# Fitting a minibinder to ammonia monooxygenase

The site on this ammonia monooxygenase sequence poses a mixed chemical problem. Exposed strand backbone offers hydrogen bonds, while aromatic and aliphatic side chains lie among charged ones. A binder must cover the nonpolar surface without leaving polar groups cut off from water and short of partners.

Target sequence: MSGFVRLSPVLERSGDKIFFECPGCQMLHGINVESDAYPRWTWNGSVDRPTFQPSVLVRYPWRLLASGEREQVTCHSFVTDGRIQFLDDCTHALAGQTVDLPELES

Starting minibinder, 89 residues: QEIFSLYQLDNMRDFARANLLLFIRKNKNDPKIKLDEDEVMKDVDDIFDTLKKSKSRTADSLFAAFLPFYKKYPGLPKQPAYVRPGPYQ

Co-folded model of the target and the binder:
């Protein structure tokens, strides 16, 4: 029951969340598609070419700068047919770009 | 300043645990990264358990609660986050 169950080259499940790798953040993003708890996304059921609705907004309350200061980081995307489209409000280098979801490492 | 709900804290805990677990497992052969998976996850859970009891659940209190974790585990990914539905286009 613990840990991840690989669903496809691009998706893993842990608990009631599905995880994909965000190439903009280089972090896994997990979304709830099954439980009635807020927040919940709809999923097209495809493990190879997932579509999730609505958009996925990830908020990091801080990124610790070399100065010791903190800044808020935002990653906002649509995941459609196995591709991730980053909106312009992302604070990372892939803002405004659309790329394939990366394959998860084995 | 944003005040986090209990479900946002649970969301952040799940995010942190998943990303730490993968980092530990990817790096289990690196001699500089000698970590007990169970100990790291207990330390993360203790942070969020403490925050749930707190009267102030803000980014400042979350950061302060993570400071001992950052000192104990300097090589780990350290950025909790929460995931929410975004505004539609």
């Amino acid at each position: 029951m613990s840990g991840f169950v690989r669903l496809s080259p691009v998706l893993e499940r842990s608990g009631d969340k599905i995880f994909f790798e965000c190439p903009g953040c280089q972090m896994l993003h997990g979304i709830n598609v099954e439980s009635d708890a807020y927040p919940r996304w709809t999923w097209n059921g495809s493990v190879d070419r997932p579509t999730f609705q609505p958009s996925v907004l990830v908020r990091y309350p801080w990124r610790l700068l070399a100065s010791g200061e903190r800044e808020q980081v935002t990653c906002h995307s649509f995941v459609t047919d196995g591709r991730i489209q980053f909106l312009d409000d992302c604070t990372h280098a892939l803002a405004g770009q659309t790329v394939d979801l990366p394959e998860l490492e084995s | 300043q944003e005040i986090f709900s209990l479900y946002q804290l649970d969301n952040m805990r799940d995010f942190a645990r998943a990303n730490l677990l993968l980092f530990i497992r990817k790096n289990k052969n690196d001699p500089k990264i000698k970590l007990d998976e169970d100990e790291v996850m207990k330390d993360v859970d203790d942070i969020f358990d403490t925050l749930k009891k707190s009267k102030s659940r803000t980014a400042d209190s979350l950061f302060a609660a993570f400071l001992p974790f950052y000192k104990k585990y300097p090589g780990l990914p350290k950025q909790p986050a929460y995931v929410r539905p975004g505004p539609y286009q």

All structures and binding outcomes here are computed predictions, with no laboratory measurement behind them.

In the starting model, binder helix 1 lies across target F4, F19 and L28, helix 3 meets target W62 and R70, and a short binder strand pairs with target L57 and R59. Each trial makes one mutation in the reference, the best design so far.

## Trial 1: F15M

After F15M, the predicted affinity for the target is higher. In helix 1, the phenylalanine rests against target M27, H29 and Y60. Methionine keeps H29 but trades the others for target K17, F19 and G30. Binder D14 also settles against target K17, although it approaches the like-charged D16. A flexible nonpolar chain probably fits this surface better than a rigid ring. F15M is carried forward.

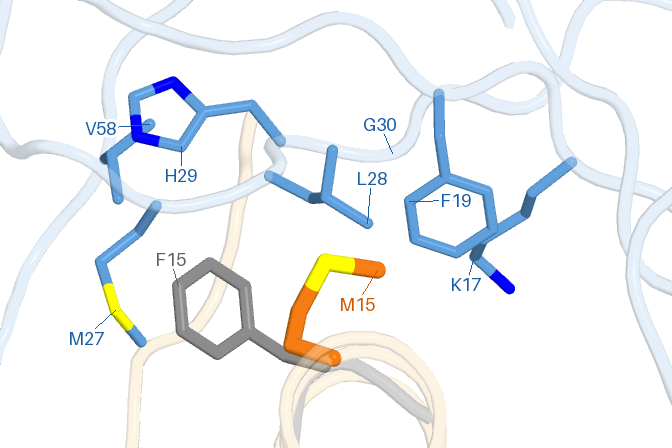
F15M near target K17, F19, M27, H29 and G30, with the old side chain gray, the new one orange and target residues blue. Throughout, dashed lines are the polar contacts of just the one model drawn; some don't hold up in repeat predictions, and the text doesn't count them.

## Trial 2: Y88N

It would seem that Y88N leaves predicted affinity where it was. Near the binder's C terminus, tyrosine lies against target H76, F78 and L87 and makes backbone hydrogen bonds with target S55. Asparagine only grazes these residues, but binder G86 gains a backbone hydrogen bond to S55, which may compensate. The reference keeps Y88.

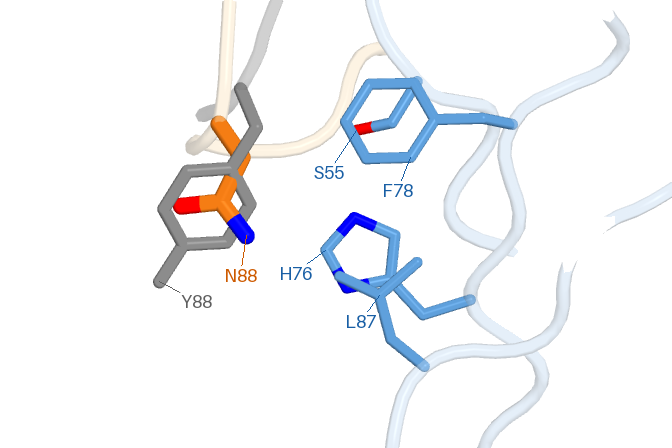
Y88N beside target S55, H76, F78 and L87.

## Trial 3: L22Y

One would expect the L22Y variant to bind the target more tightly than the reference. Leucine at this helix 1 position contacts only target L28. Tyrosine retains that contact, extends to target E21, L104 and E105, and hydrogen bonds to E21 and the E105 backbone. Its reach and polar tip plausibly outweigh a lost contact between binder L21 and target F4. L22Y joins F15M in the reference.

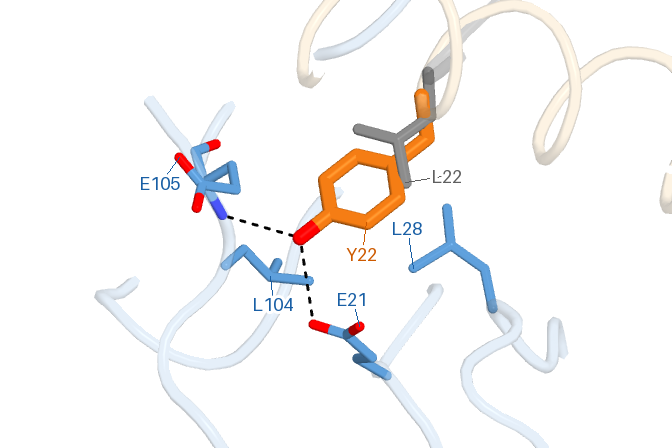
L22Y among target E21, L28, L104 and E105.

## Trial 4: Y82K

For Y82K, the prediction is no change in binding. This strand residue loses its packing against target R59 but keeps their backbone hydrogen bond, suggesting that the pairing matters more than the ring. Elsewhere, binder N11 gains a hydrogen bond to target K17, while some contacts with target Y60, P61 and W62 disappear. The mutation is not kept.

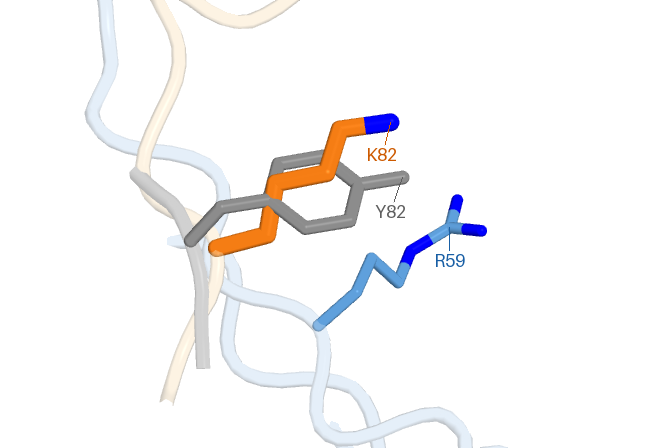
Y82K beside target R59.

## Trial 5: F63D

The F63D variant is predicted to bind about as tightly as the reference. Phenylalanine in helix 3 touches target W62, L64 and R70. Aspartate instead forms a salt bridge with R70, and binder L62 and Y70 lose contact with target W62. The new charge pair may offset the lost packing. F63 stays.

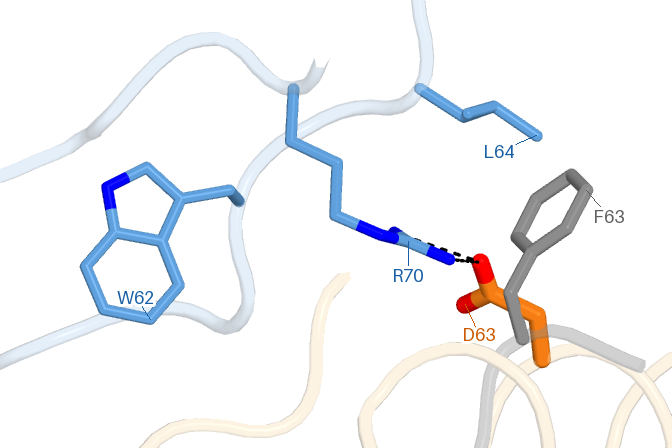
F63D near target W62, L64 and R70.

## Trial 6: Q79K

After Q79K, the computed affinity is the same. Glutamine, in the loop before the binder strand, lies against target Y60 and R63. Lysine keeps both, adds target M27 and hydrogen bonds to the backbone of target C25, while binder K78 pairs its backbone with target L64. Bringing a positive charge close to R63 may cancel these gains. The reference keeps Q79.

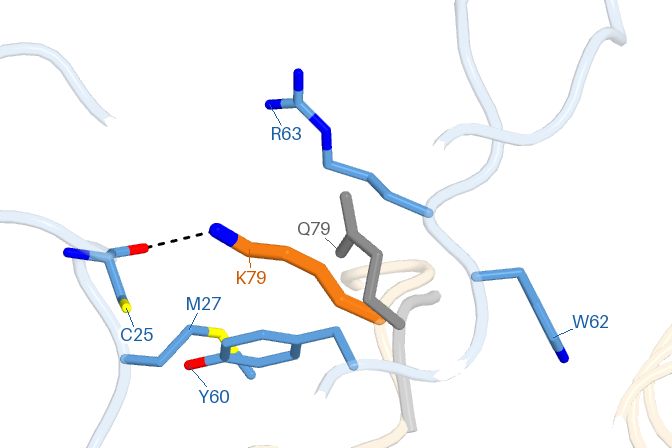
Q79K among target C25, M27, Y60, W62 and R63.

## Trial 7: R84K

R84K appears to leave modelled affinity where it was. Either side chain at this strand position rests on target L57, and the backbone hydrogen bond to L57 persists. Lysine comes near the positive target R59 at no evident cost. The reference is unchanged.

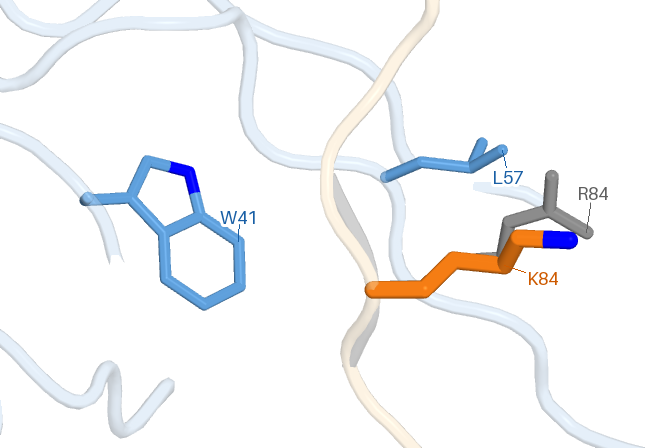
R84K near target W41 and L57.

## Trial 8: Y22K

One would expect the Y22K variant to bind just as tightly as the reference. Lysine loses the hydrogen bond to target E21 but still contacts target L28 and bonds to the E105 backbone. It takes over from binder R25 both a salt bridge with target E12 and a position near target R6, while binder K26 pairs with target E105. A different long, polar-tipped residue can apparently serve here. Y22 stays.

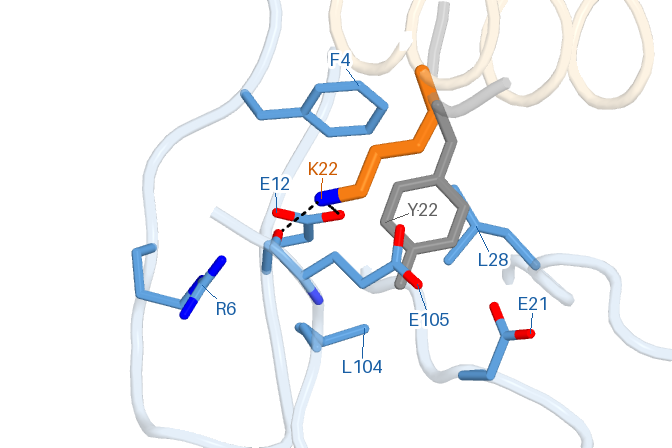
Y22K among target F4, R6, E12, E21, L28 and E105.

## Trial 9: Y88N

With L22Y now present, Y88N is predicted to have no effect on binding. As before, the ring's packing against target H76, F78 and L87 largely vanishes, and binder G86 gains a hydrogen bond to target S55. The reference retains tyrosine.

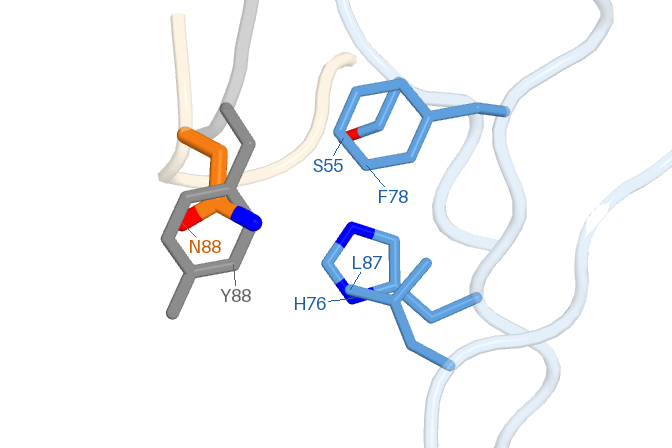
Y88N near target S55, H76, F78 and L87.

## Trial 10: E2S

In the model, the E2S variant binds about as tightly as the reference. Glutamate near the binder's N terminus only brushes target Q72, and serine makes no lasting contact, so there seems little to gain or lose. The mutation is not kept.

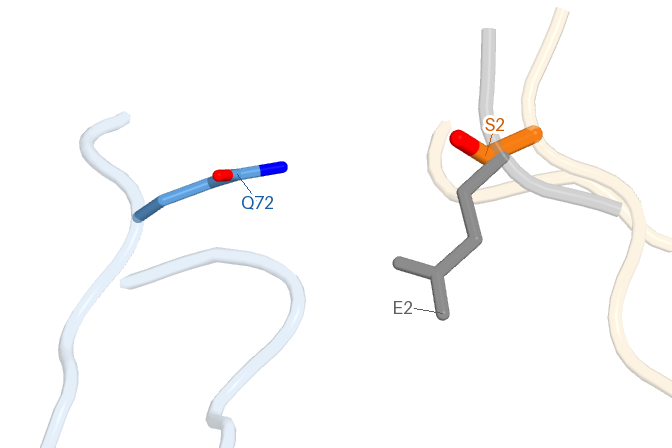
E2S and target Q72.

## Trial 11: E37L

After E37L, predicted affinity is unchanged. The helix 2 glutamate hydrogen bonds to target S2, whereas leucine cannot and merely skims target M1. A bond at the target's chain end probably contributes little, since water can replace it. E37 stays.

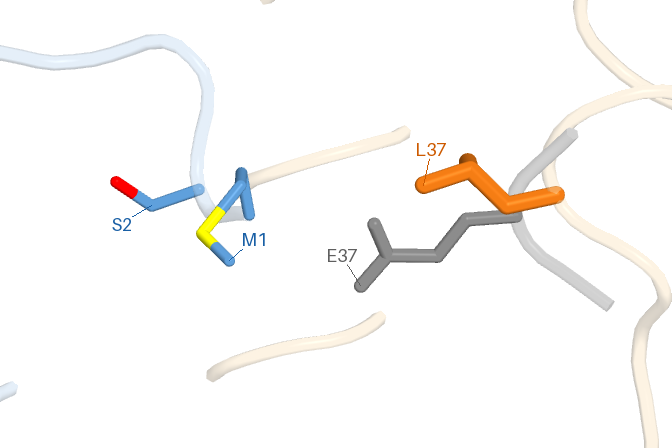
E37L near target M1 and S2.

## Trial 12: P80V

It would seem that P80V raises predicted affinity. Both residues at this loop position rest against target W62, but the neighbours change: binder K78 gains a backbone hydrogen bond with target L64, and binder Q79 reaches target M27. Releasing proline's backbone constraint may let the loop seat better. Similar contacts arise with Q79K without a net gain, so they are an incomplete explanation. P80V joins F15M and L22Y in the reference.

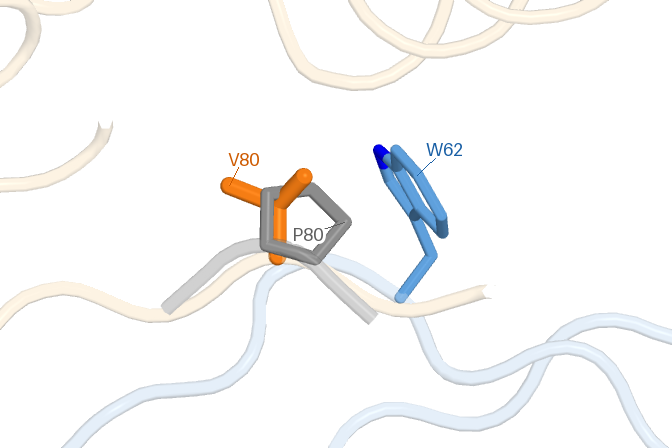
P80V beside target W62.

## Trial 13: Y88N

One would expect Y88N, in the design containing V80, to bind just as tightly as the reference. Asparagine gives up the tyrosine's contacts with target S55, H76, F78 and L87 and only grazes target P54. Binder G86 again gains a bond to S55, a possible compensation. Y88 stays.

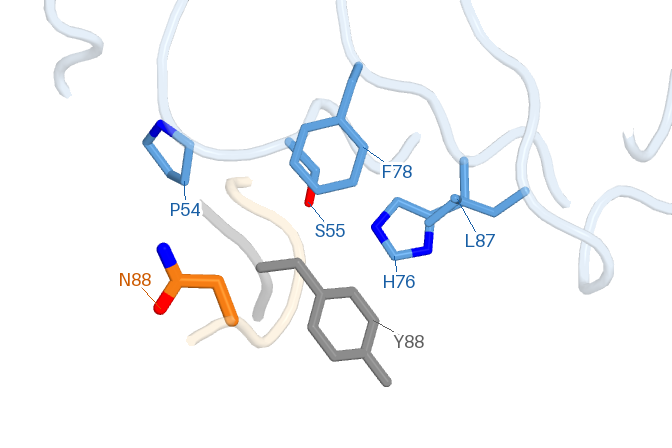
Y88N with target P54, S55, H76, F78 and L87.

## Trial 14: Q79I

For Q79I, the prediction is reduced binding. Glutamine now lies against target M27, Y60 and R63, whereas isoleucine scarcely reaches M27. Contacts shift in helix 1 too, where binder M15 exchanges target K17 for H29. Since lysine is tolerated in the earlier reference, this loop position may need a long, polar-tipped chain without a branch near the backbone. The mutation is rejected.

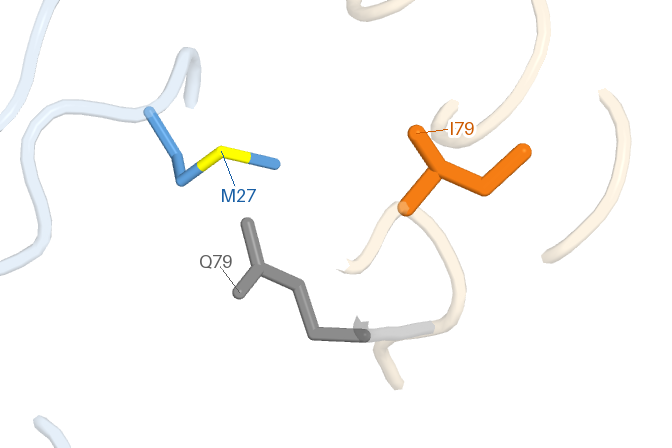
Q79I near target M27, with the old binder laid onto the new pose.

## Trial 15: Y82K

The Y82K variant of the present reference is predicted to bind about as tightly as its parent. Tyrosine now touches target P61 as well as R59. Lysine loses both side-chain contacts but preserves the backbone bond to R59, again suggesting that the ring is dispensable. Y82 is retained.

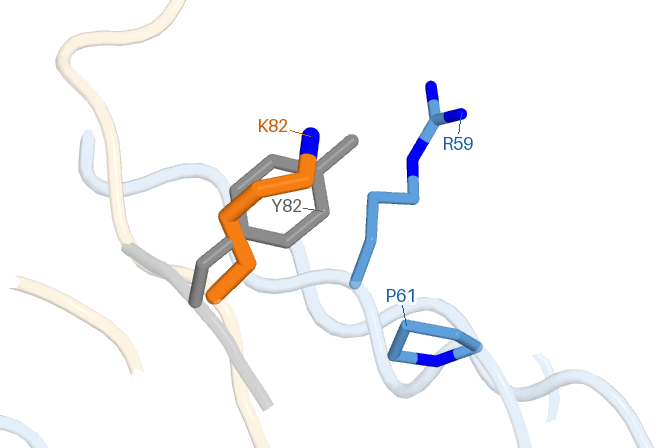
Y82K beside target R59 and P61.

## Trial 16: Y22R

After Y22R, the modelled affinity is the same. Arginine keeps target L28, adds target F4 and replaces the hydrogen bond to target E21 with a salt bridge, but leaves target L104 and E105. Binder K26 gains a salt bridge to E105 as binder R25 loses one to target E12. These exchanges seem to balance, and Y22 stays.

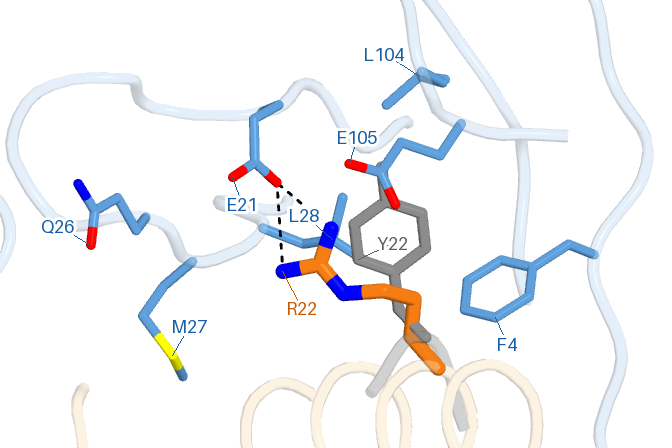
Y22R among target F4, E21, L28, L104 and E105.

## Trial 17: Y88T

Y88T appears to leave predicted affinity where it was. Threonine holds none of the tyrosine's contacts steadily, and binder P87 loses target H76, while binder G86 gains a bond to target S55. Together with Y88N, this suggests that packing by the tail adds little. The reference is unchanged.

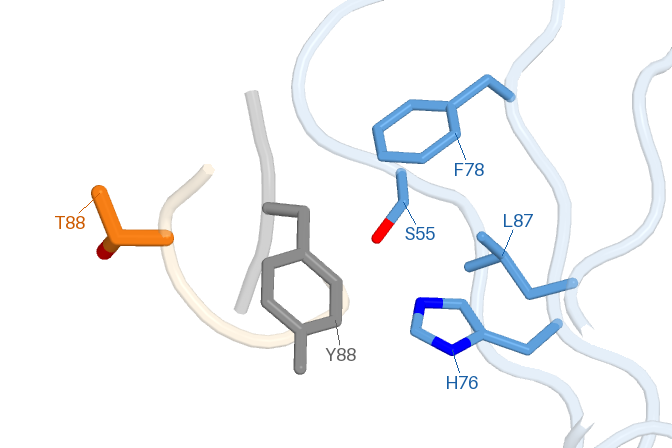
Y88T near target S55, H76, F78 and L87.

## The design with F15M, L22Y and P80V

The best design carries these three mutations. It is predicted to bind far better than the starting design, and its interface is modelled with confidence.

Final sequence: QEIFSLYQLDNMRDMARANLLYFIRKNKNDPKIKLDEDEVMKDVDDIFDTLKKSKSRTADSLFAAFLPFYKKYPGLPKQVAYVRPGPYQ

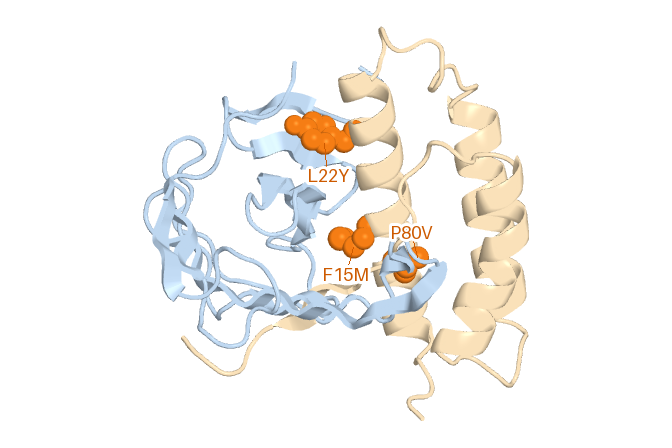
The final complex, with the target pale blue, the binder pale orange and side chains that differ from the start as orange spheres.

## What this target wants from a binder

In binder helix 1, the predictions favor flexible methionine over phenylalanine at position 15, facing target K17, F19 and G30. At position 22 they favor a long side chain that covers target L28 and offers a polar tip to target E21 or the E105 backbone. Tyrosine, lysine and arginine do comparably well, and leucine less well.

In the binder loop, they favor valine over proline at position 80, against target W62, and a long polar residue such as glutamine at 79, against target M27, Y60 and R63. Isoleucine at 79 is the substitution to avoid.

Binder positions 82 and 84 pair with target R59 and L57 through the backbone, and each tolerates lysine. The mutations tried at binder positions 2, 37, 63 and 88 leave predicted affinity unchanged, even where an aromatic ring is removed, so a well-packed side chain is not necessarily one on which the predicted binding depends.